A methionine, with its flexible, oily side chain, lies among leucines and isoleucines at the binding site of our target, an HTH arsR-type domain-containing protein from Sphingomonas. All structures and binding outcomes here come from computational prediction, not measurement.

Target sequence: MDDMNAIAAMSALAQPTRLAMFRLLAEAGDAGLSSGEIARRLGVPINNLTSHLAILSRAGLVESVKTGRVVTSRARRQAIDELVRFLNDDCRHF

Starting minibinder, 92 residues: MNPKEEEEIEEVLEAFETSFDLLEIIIETAIKFKGEDDDDDDDEEEIEKAIEKKFLSLMIKVLKEMLKDTDNPEVKKALKAIIAQAQAMLKS

Predicted starting complex, target first:
């Protein structure tokens, strides 16, 4: 992970709905959650989630899989770990 | 101040505030890694300071680019205040 990838991840998570979505998806693990489940648990309109999921996906934080009509999203297992190692490890190289 | 300017400033302030929630999560995750880390000289305070310093440095870089990209005087004023606060935290 480099500075640009770290900035993209931080920017994607620097929004309260997206941070809450990521935390919820991280808790759900590999099973993930549908958009309907995310909307229900956060109490936000499902229409707002599509753009938020796209932003999280482009930043490499979330993966989405379509099975029939249902889209299931999950936190990428290594996403936060990679960001943490970047922020901690880079300071150690000096 | 018109409603568009107010909304833009509120979005920037919200992003800044949310960034500290994110920073807390990153620090908590890094401390969990300490139990699995081979480096015996690390402690929680050193990990916390290193991560905070790098995080704030990147945040300031992003905020300064936003400052260059806006022509709105009220948004510039808000960005300058946020940058000053972040710089003060970096020095403490």
């Amino acid at each position: 992970m480099d500075d640009m990838n770290a900035i993209a991840a931080m920017s994607a998570l620097a929004q309260p709905t997206r941070l809450a979505m990521f935390r919820l998806l991280a808790e759900a693990g590999d099973a993930g959650l549908s958009s309907g489940e995310i909307a229900r648990r956060l109490g936000v309109p499902i229409n707002n989630l599509t753009s938020h999921l796209a932003i999280l996906s482009r930043a490499g934080l979330v993966e989405s899989v379509k099975t029939g009509r249902v889209v299931t999203s999950r936190a990428r297992r290594q996403a936060i770990d990679e960001l943490v190692r970047f922020l901690n490890d880079d300071c150690r190289h000096f | 101040m018109n409603p568009k300017e107010e909304e833009e400033i509120e979005e920037v302030l919200e992003a800044f505030e949310t960034s500290f929630d994110l920073l807390e999560i990153i620090i908590e995750t890094a401390i969990k890694f300490k139990g699995e880390d081979d480096d015996d000289d690390d402690d929680e305070e050193e990990i916390e300071k290193a991560i905070e310093k790098k995080f704030l440095s990147l945040m300031i870089k992003v905020l300064k680019e936003m400052l260059k990209d806006t022509d709105n005087p009220e948004v510039k004023k808000a960005l300058k205040a946020i940058i000053a606060q972040a710089q003060a935290m970096l020095k403490s």

The binder presents two helices. On the first, Thr18 meets target residues 14 to 16, Leu22 meets target Met10 and Leu13, and Ile26 meets target Leu83, Val84 and Leu87. On the second, Phe55 and Leu58 cover target Met10, while Lys54 pairs with target Asp90. Each variant changes the best binder so far, the incumbent, and is compared with it.

With Ala15Gly/Ile47Ala/Phe55Leu included, the binder is predicted to fall far behind the incumbent. Its Phe55 originally rests on target Met10, while the other two positions only graze the target. Every side chain shrinks, and glycine can loosen a helix, but no reliable pose emerges to show which change matters.

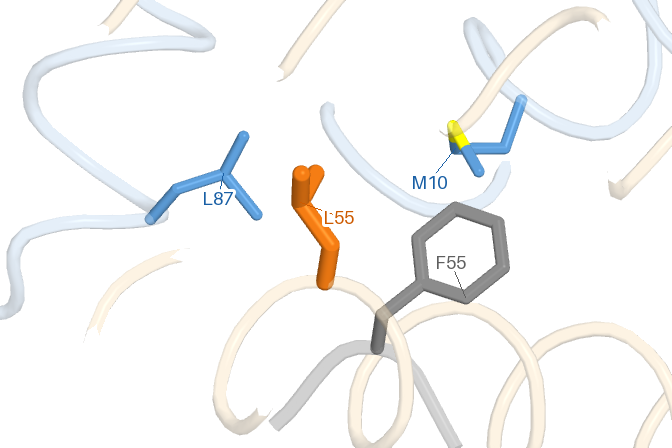
Phe55Leu beside target Met10 and Leu87, with the old side chain gray, the new one orange and target residues blue. Dashes in these pictures mark polar contacts in a single prediction; some don't hold up in repeat predictions, and the text doesn't count them.

The prediction for Phe33Tyr/Asp42Asn/Leu58Phe is greatly impaired binding. Binder Tyr33 adds a hydrogen bond to target Asp81, and position 42 stays out of contact. Phe58 reaches target Ala6 and Phe86, but binder Val62 loses target Ile7. The ring may wedge its helix away, though the changes cannot be separated.

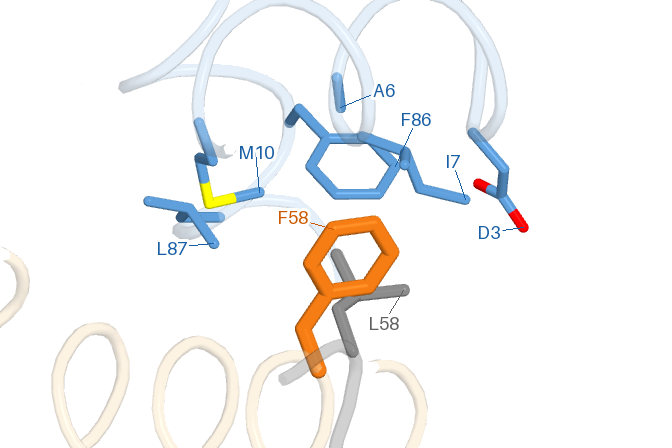
Leu58Phe among target Ala6, Ile7, Met10 and Phe86.

What Ser19Val/Asp39Tyr/Ile47His produces is much weaker predicted binding, with no dependable pose. Binder Ser19 and Ile47 only brush target Ala14 and Asn88, respectively, and Asp39 sits in a loop without steady contact. These contacts do not explain the loss.

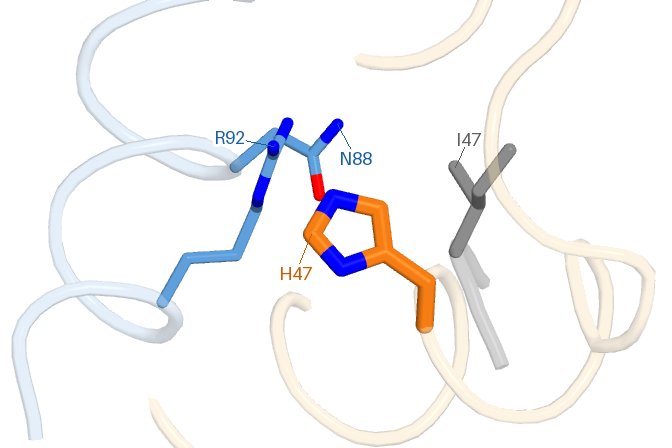
Ile47His near target Asn88 and Arg92, overlaid on the earlier pose.

With Ile26Leu, the binder is expected to outbind the incumbent, and the change carries forward. This first-helix residue keeps target Leu83 and Val84 while trading Leu87 for Ile80. Binder Thr29 also reaches target Ile80, and binder Lys54 gains a salt bridge to target Asp3. Leucine branches farther from the backbone than isoleucine, which probably suits both the helix and this hydrophobic patch.

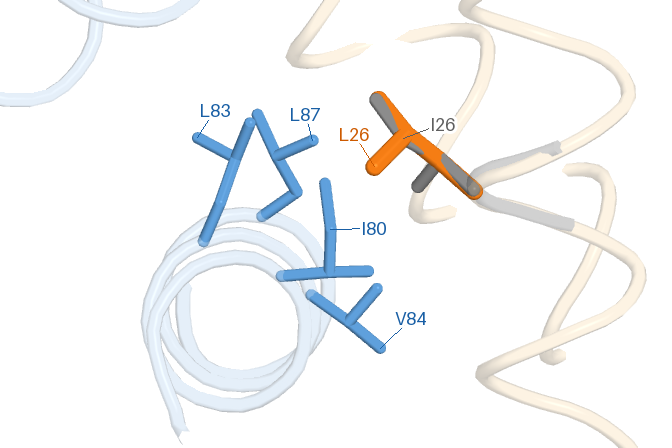
Ile26Leu against target Ile80, Leu83, Val84 and Leu87.

For Leu26Tyr/Phe33His/Lys61Asn, the model gives severely impaired binding and no trustworthy pose. Tyrosine brings bulk and a hydroxyl to the patch around target Leu83, a plausible mismatch. However, binder Phe33, on target Asp81 and Val84, and Lys61, near target Asp3, change too.

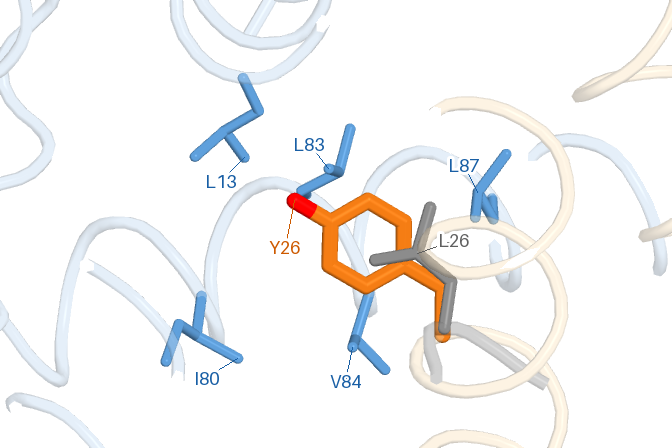
Leu26Tyr beside target Ile80, Leu83 and Val84.

Leu26Phe/Ala50Gly/Ile51Met produces far weaker predicted binding. Binder Met51 adds target Val84 to its contacts, and position 50 remains marginal. Yet Phe26 and Thr29 both lose target Ile80, and binder Leu22 leaves target Met10, suggesting that the first helix sits less well.

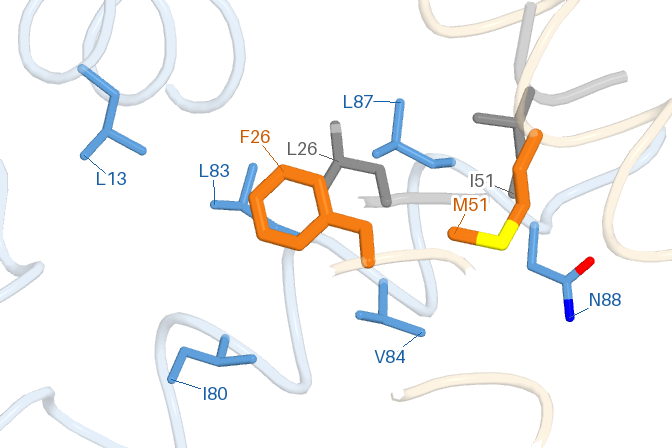
Leu26Phe and Ile51Met near target Ile80, Val84, Leu87 and Asn88.

As long as Lys54Tyr is included, the binder is predicted to underperform the incumbent badly, with no reliable pose. The lysine lays its hydrocarbon stem on target Phe86 and Leu87 and offers its charge to target Asp3 and Asp90. Tyrosine cannot form those salt bridges, a likely reason for the loss.

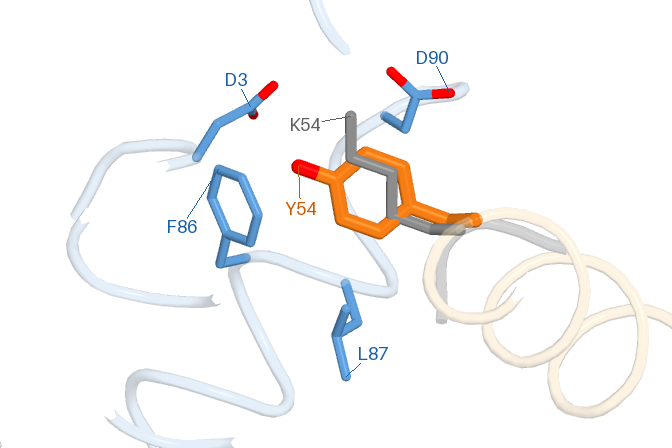
Lys54Tyr near target Asp3, Phe86, Leu87 and Asp90, overlaid on the earlier pose.

The computed result for Asp21His/Phe55Tyr/Leu58Ala is sharply impaired binding, without a dependable pose. Binder Asp21 hardly meets the target, but Phe55 and Leu58 both cover target Met10. Adding a hydroxyl to one and truncating the other may spoil that nonpolar cover.

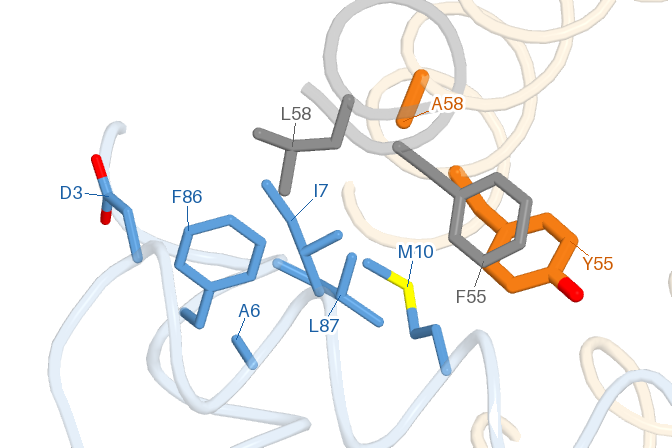
Leu58Ala and Phe55Tyr around target Ile7 and Met10.

What Leu58Tyr produces is weaker predicted binding. The tyrosine hydrogen-bonds to target Asp3 and reaches target Phe86. Binder Lys54 swaps its Asp3 salt bridge for a hydrogen bond to the target's Phe86 backbone, and binder Val62 loses target Ile7, as it does with Phe58. A ring here seems to disturb its neighbours more than its new contacts repay.

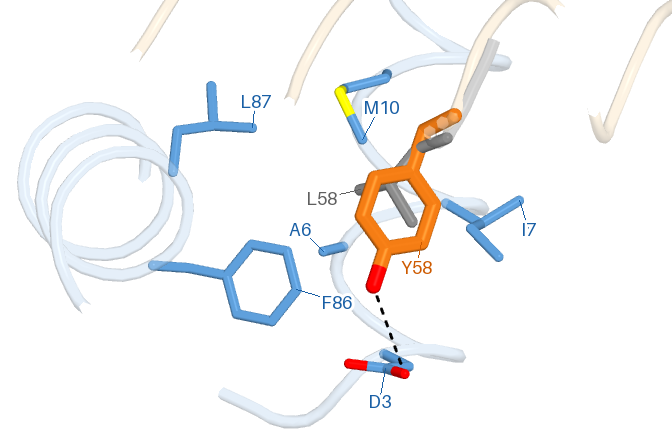
Leu58Tyr among target Asp3, Ile7, Met10 and Phe86.

Carrying Glu14Lys/Leu26Phe/Thr29Leu, the binder is expected to trail the incumbent by far. The charge reverses beside target Pro16, and two larger side chains face target Ile80 and Val84. Crowding is plausible, but no pose is reliable enough to show it.

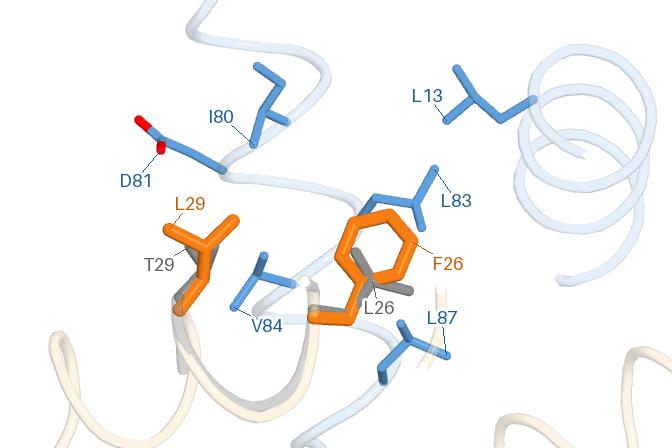
Leu26Phe and Thr29Leu facing target Ile80, Leu83 and Val84.

The prediction for Ala15Ser/Ile25Tyr/Ile47Met is improved binding, and all three changes join the incumbent. Binder Ser15 turns simple packing into a hydrogen bond with the backbone of target Ala14. Tyr25 keeps target Arg23 and trades Leu19 for Phe22, both good partners for a ring. Binder Leu22 picks up target Leu19, binder Glu28 gains a salt bridge to target Arg23, and Met47 stays peripheral. No single change can take the credit.

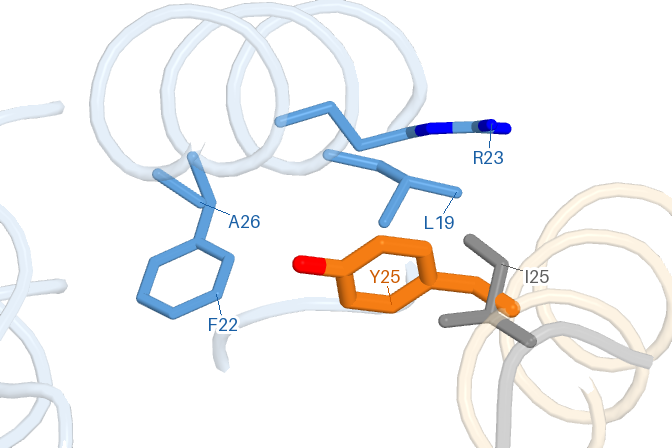
Ile25Tyr beside target Leu19, Phe22 and Arg23.

Lys61Arg leaves predicted binding essentially unaltered, so the lysine stays. Arginine keeps this second-helix position's salt bridge to target Asp3 and packs against it, while binder Lys54 and Leu58 lose touch with that aspartate. Gains and losses apparently cancel.

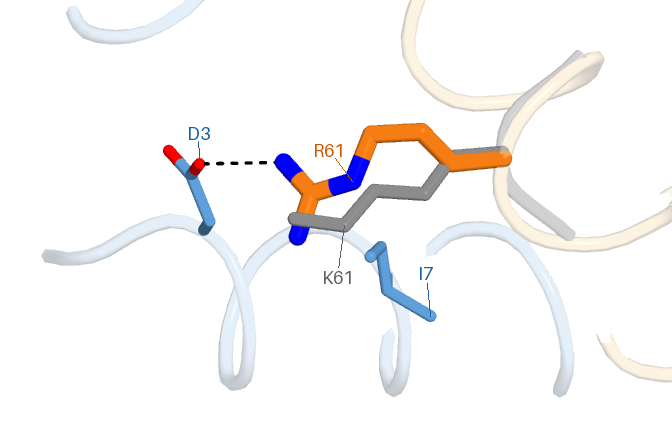
Lys61Arg near target Asp3 and Ile7.

With Leu22Lys/Phe33Asp/Phe55Ile, the binder is predicted to fall well short of the incumbent and has no credible pose. Lysine puts a charge where leucine meets target Met10, Leu13 and Leu19. Aspartate faces target Asp81, a like charge, and isoleucine removes a ring from target Met10. Any of these could hurt.

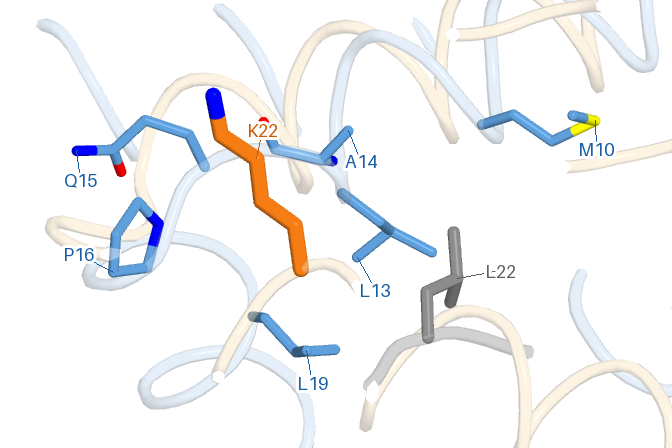
Leu22Lys among target Met10, Leu13 and Leu19, overlaid on the earlier pose.

For Thr18Ile/Glu28Lys/Ala30Gly, the model gives impaired binding. Binder Ile18 keeps threonine's contacts, and Gly30 still just grazes target Val84. But the charge reversal at 28 ends the salt bridge to target Arg23, and binder Ser15 loses its hydrogen bond. Those polar losses may account for the decline.

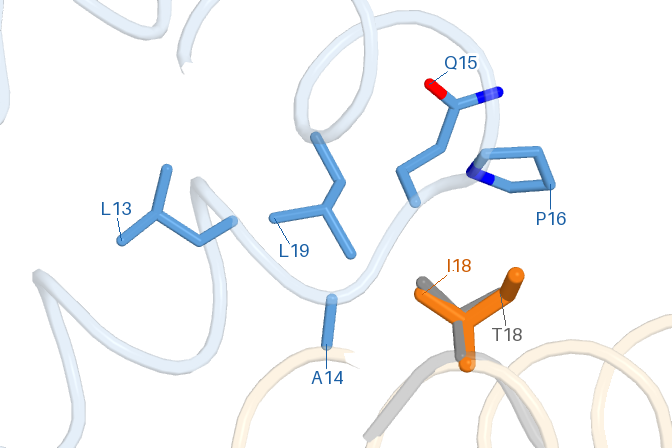
Thr18Ile against target Ala14, Gln15, Pro16 and Leu19.

What Ser19Asn/Leu26Phe/Lys54Ala produces is much weaker predicted binding. Binder Asn19 remains marginal, and Phe26 loses target Ile80 and Val84 while gaining Leu87. Ala54 reaches target Phe94 but gives up Phe86 and the salt bridges to Asp3 and Asp90. Both hydrophobic fit and charge pairing appear to suffer.

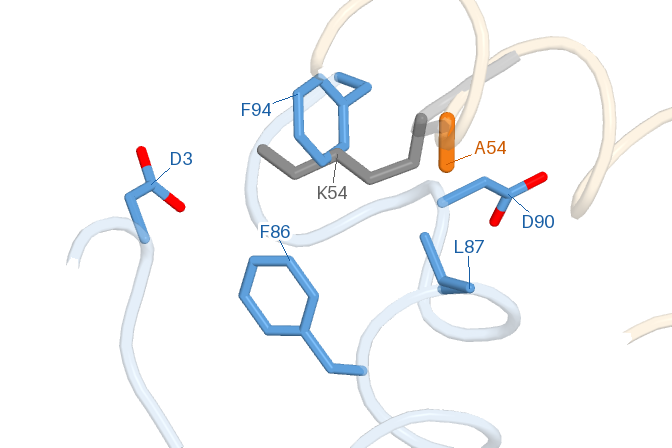
Lys54Ala near target Asp3, Phe86, Asp90 and Phe94.

With Gln87Lys included, the binder is expected to track the incumbent closely, and the change is not kept. This position lies on the binder's third helix, where neither side chain makes steady contact with the target.

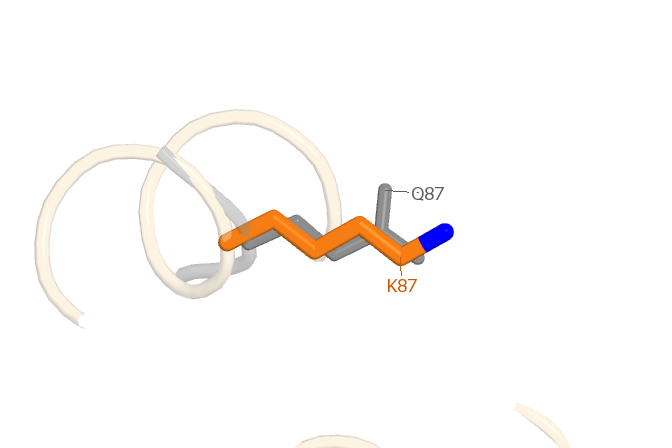
Gln87Lys, with no target residue close enough to draw.

The computed result for Leu22Phe/Ile51Val/Met59Leu is impaired binding. The binder's Phe22 keeps leucine's partners and adds target Ile80 and Leu83. Val51 still meets target Leu87 and Asn88, and Leu59 stays at the fringe of target Met10. The contacts offer no clear explanation.

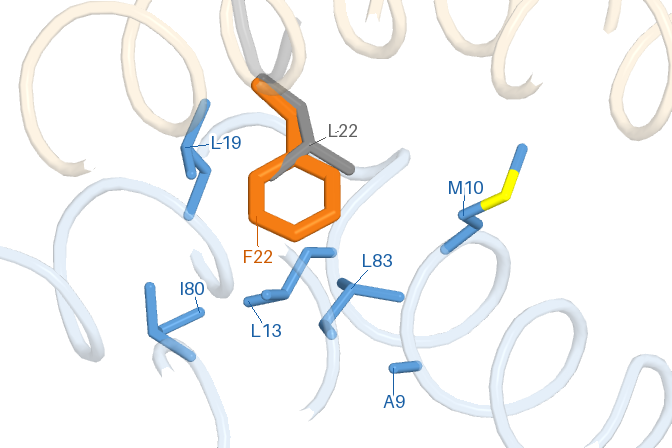
Leu22Phe among target Met10, Leu13, Leu19, Ile80 and Leu83.

The best design overall carries Ala15Ser/Ile25Tyr/Ile26Leu/Ile47Met. It is predicted to bind better than the start, and its interface is modelled with confidence.

Final sequence: MNPKEEEEIEEVLESFETSFDLLEYLIETAIKFKGEDDDDDDDEEEMEKAIEKKFLSLMIKVLKEMLKDTDNPEVKKALKAIIAQAQAMLKS

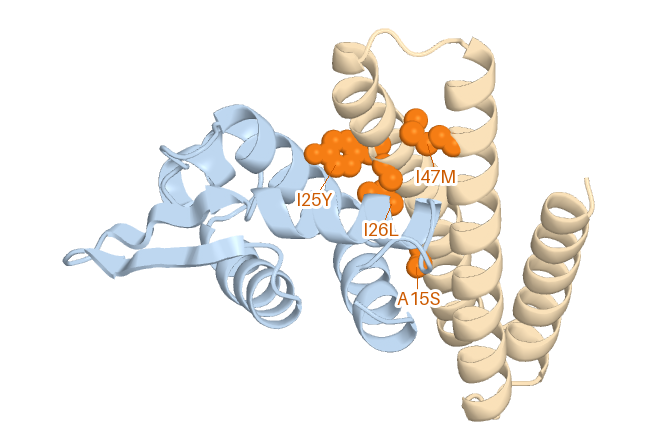
The final complex, target pale blue and binder pale orange, with side chains that differ from the start as orange spheres.

For this target, the predictions favor a hydrophobic centre of moderate bulk. Binder Leu26 fits target Ile80, Leu83 and Val84, while binder Leu22, Phe55 and Leu58 surround target Met10, and binder Ile51 covers target Leu87. Around that centre they favor complementary charges: binder Lys54 for target Asp90 and Asp3, lysine or arginine at 61 for Asp3, and Glu28 for target Arg23. Binder Thr18 holds its place against target residues 14 to 16, and Ser15 and Tyr25 are supported as part of a group of changes.

The clearest things to avoid are tyrosines at binder positions 54 and 58, each unfavorable alone. Rings at 26, a charge at 22 and replacements for Phe55 also accompany weaker predicted binding, though only in combination with other changes. Here, reaching more of the target does not by itself make a better design.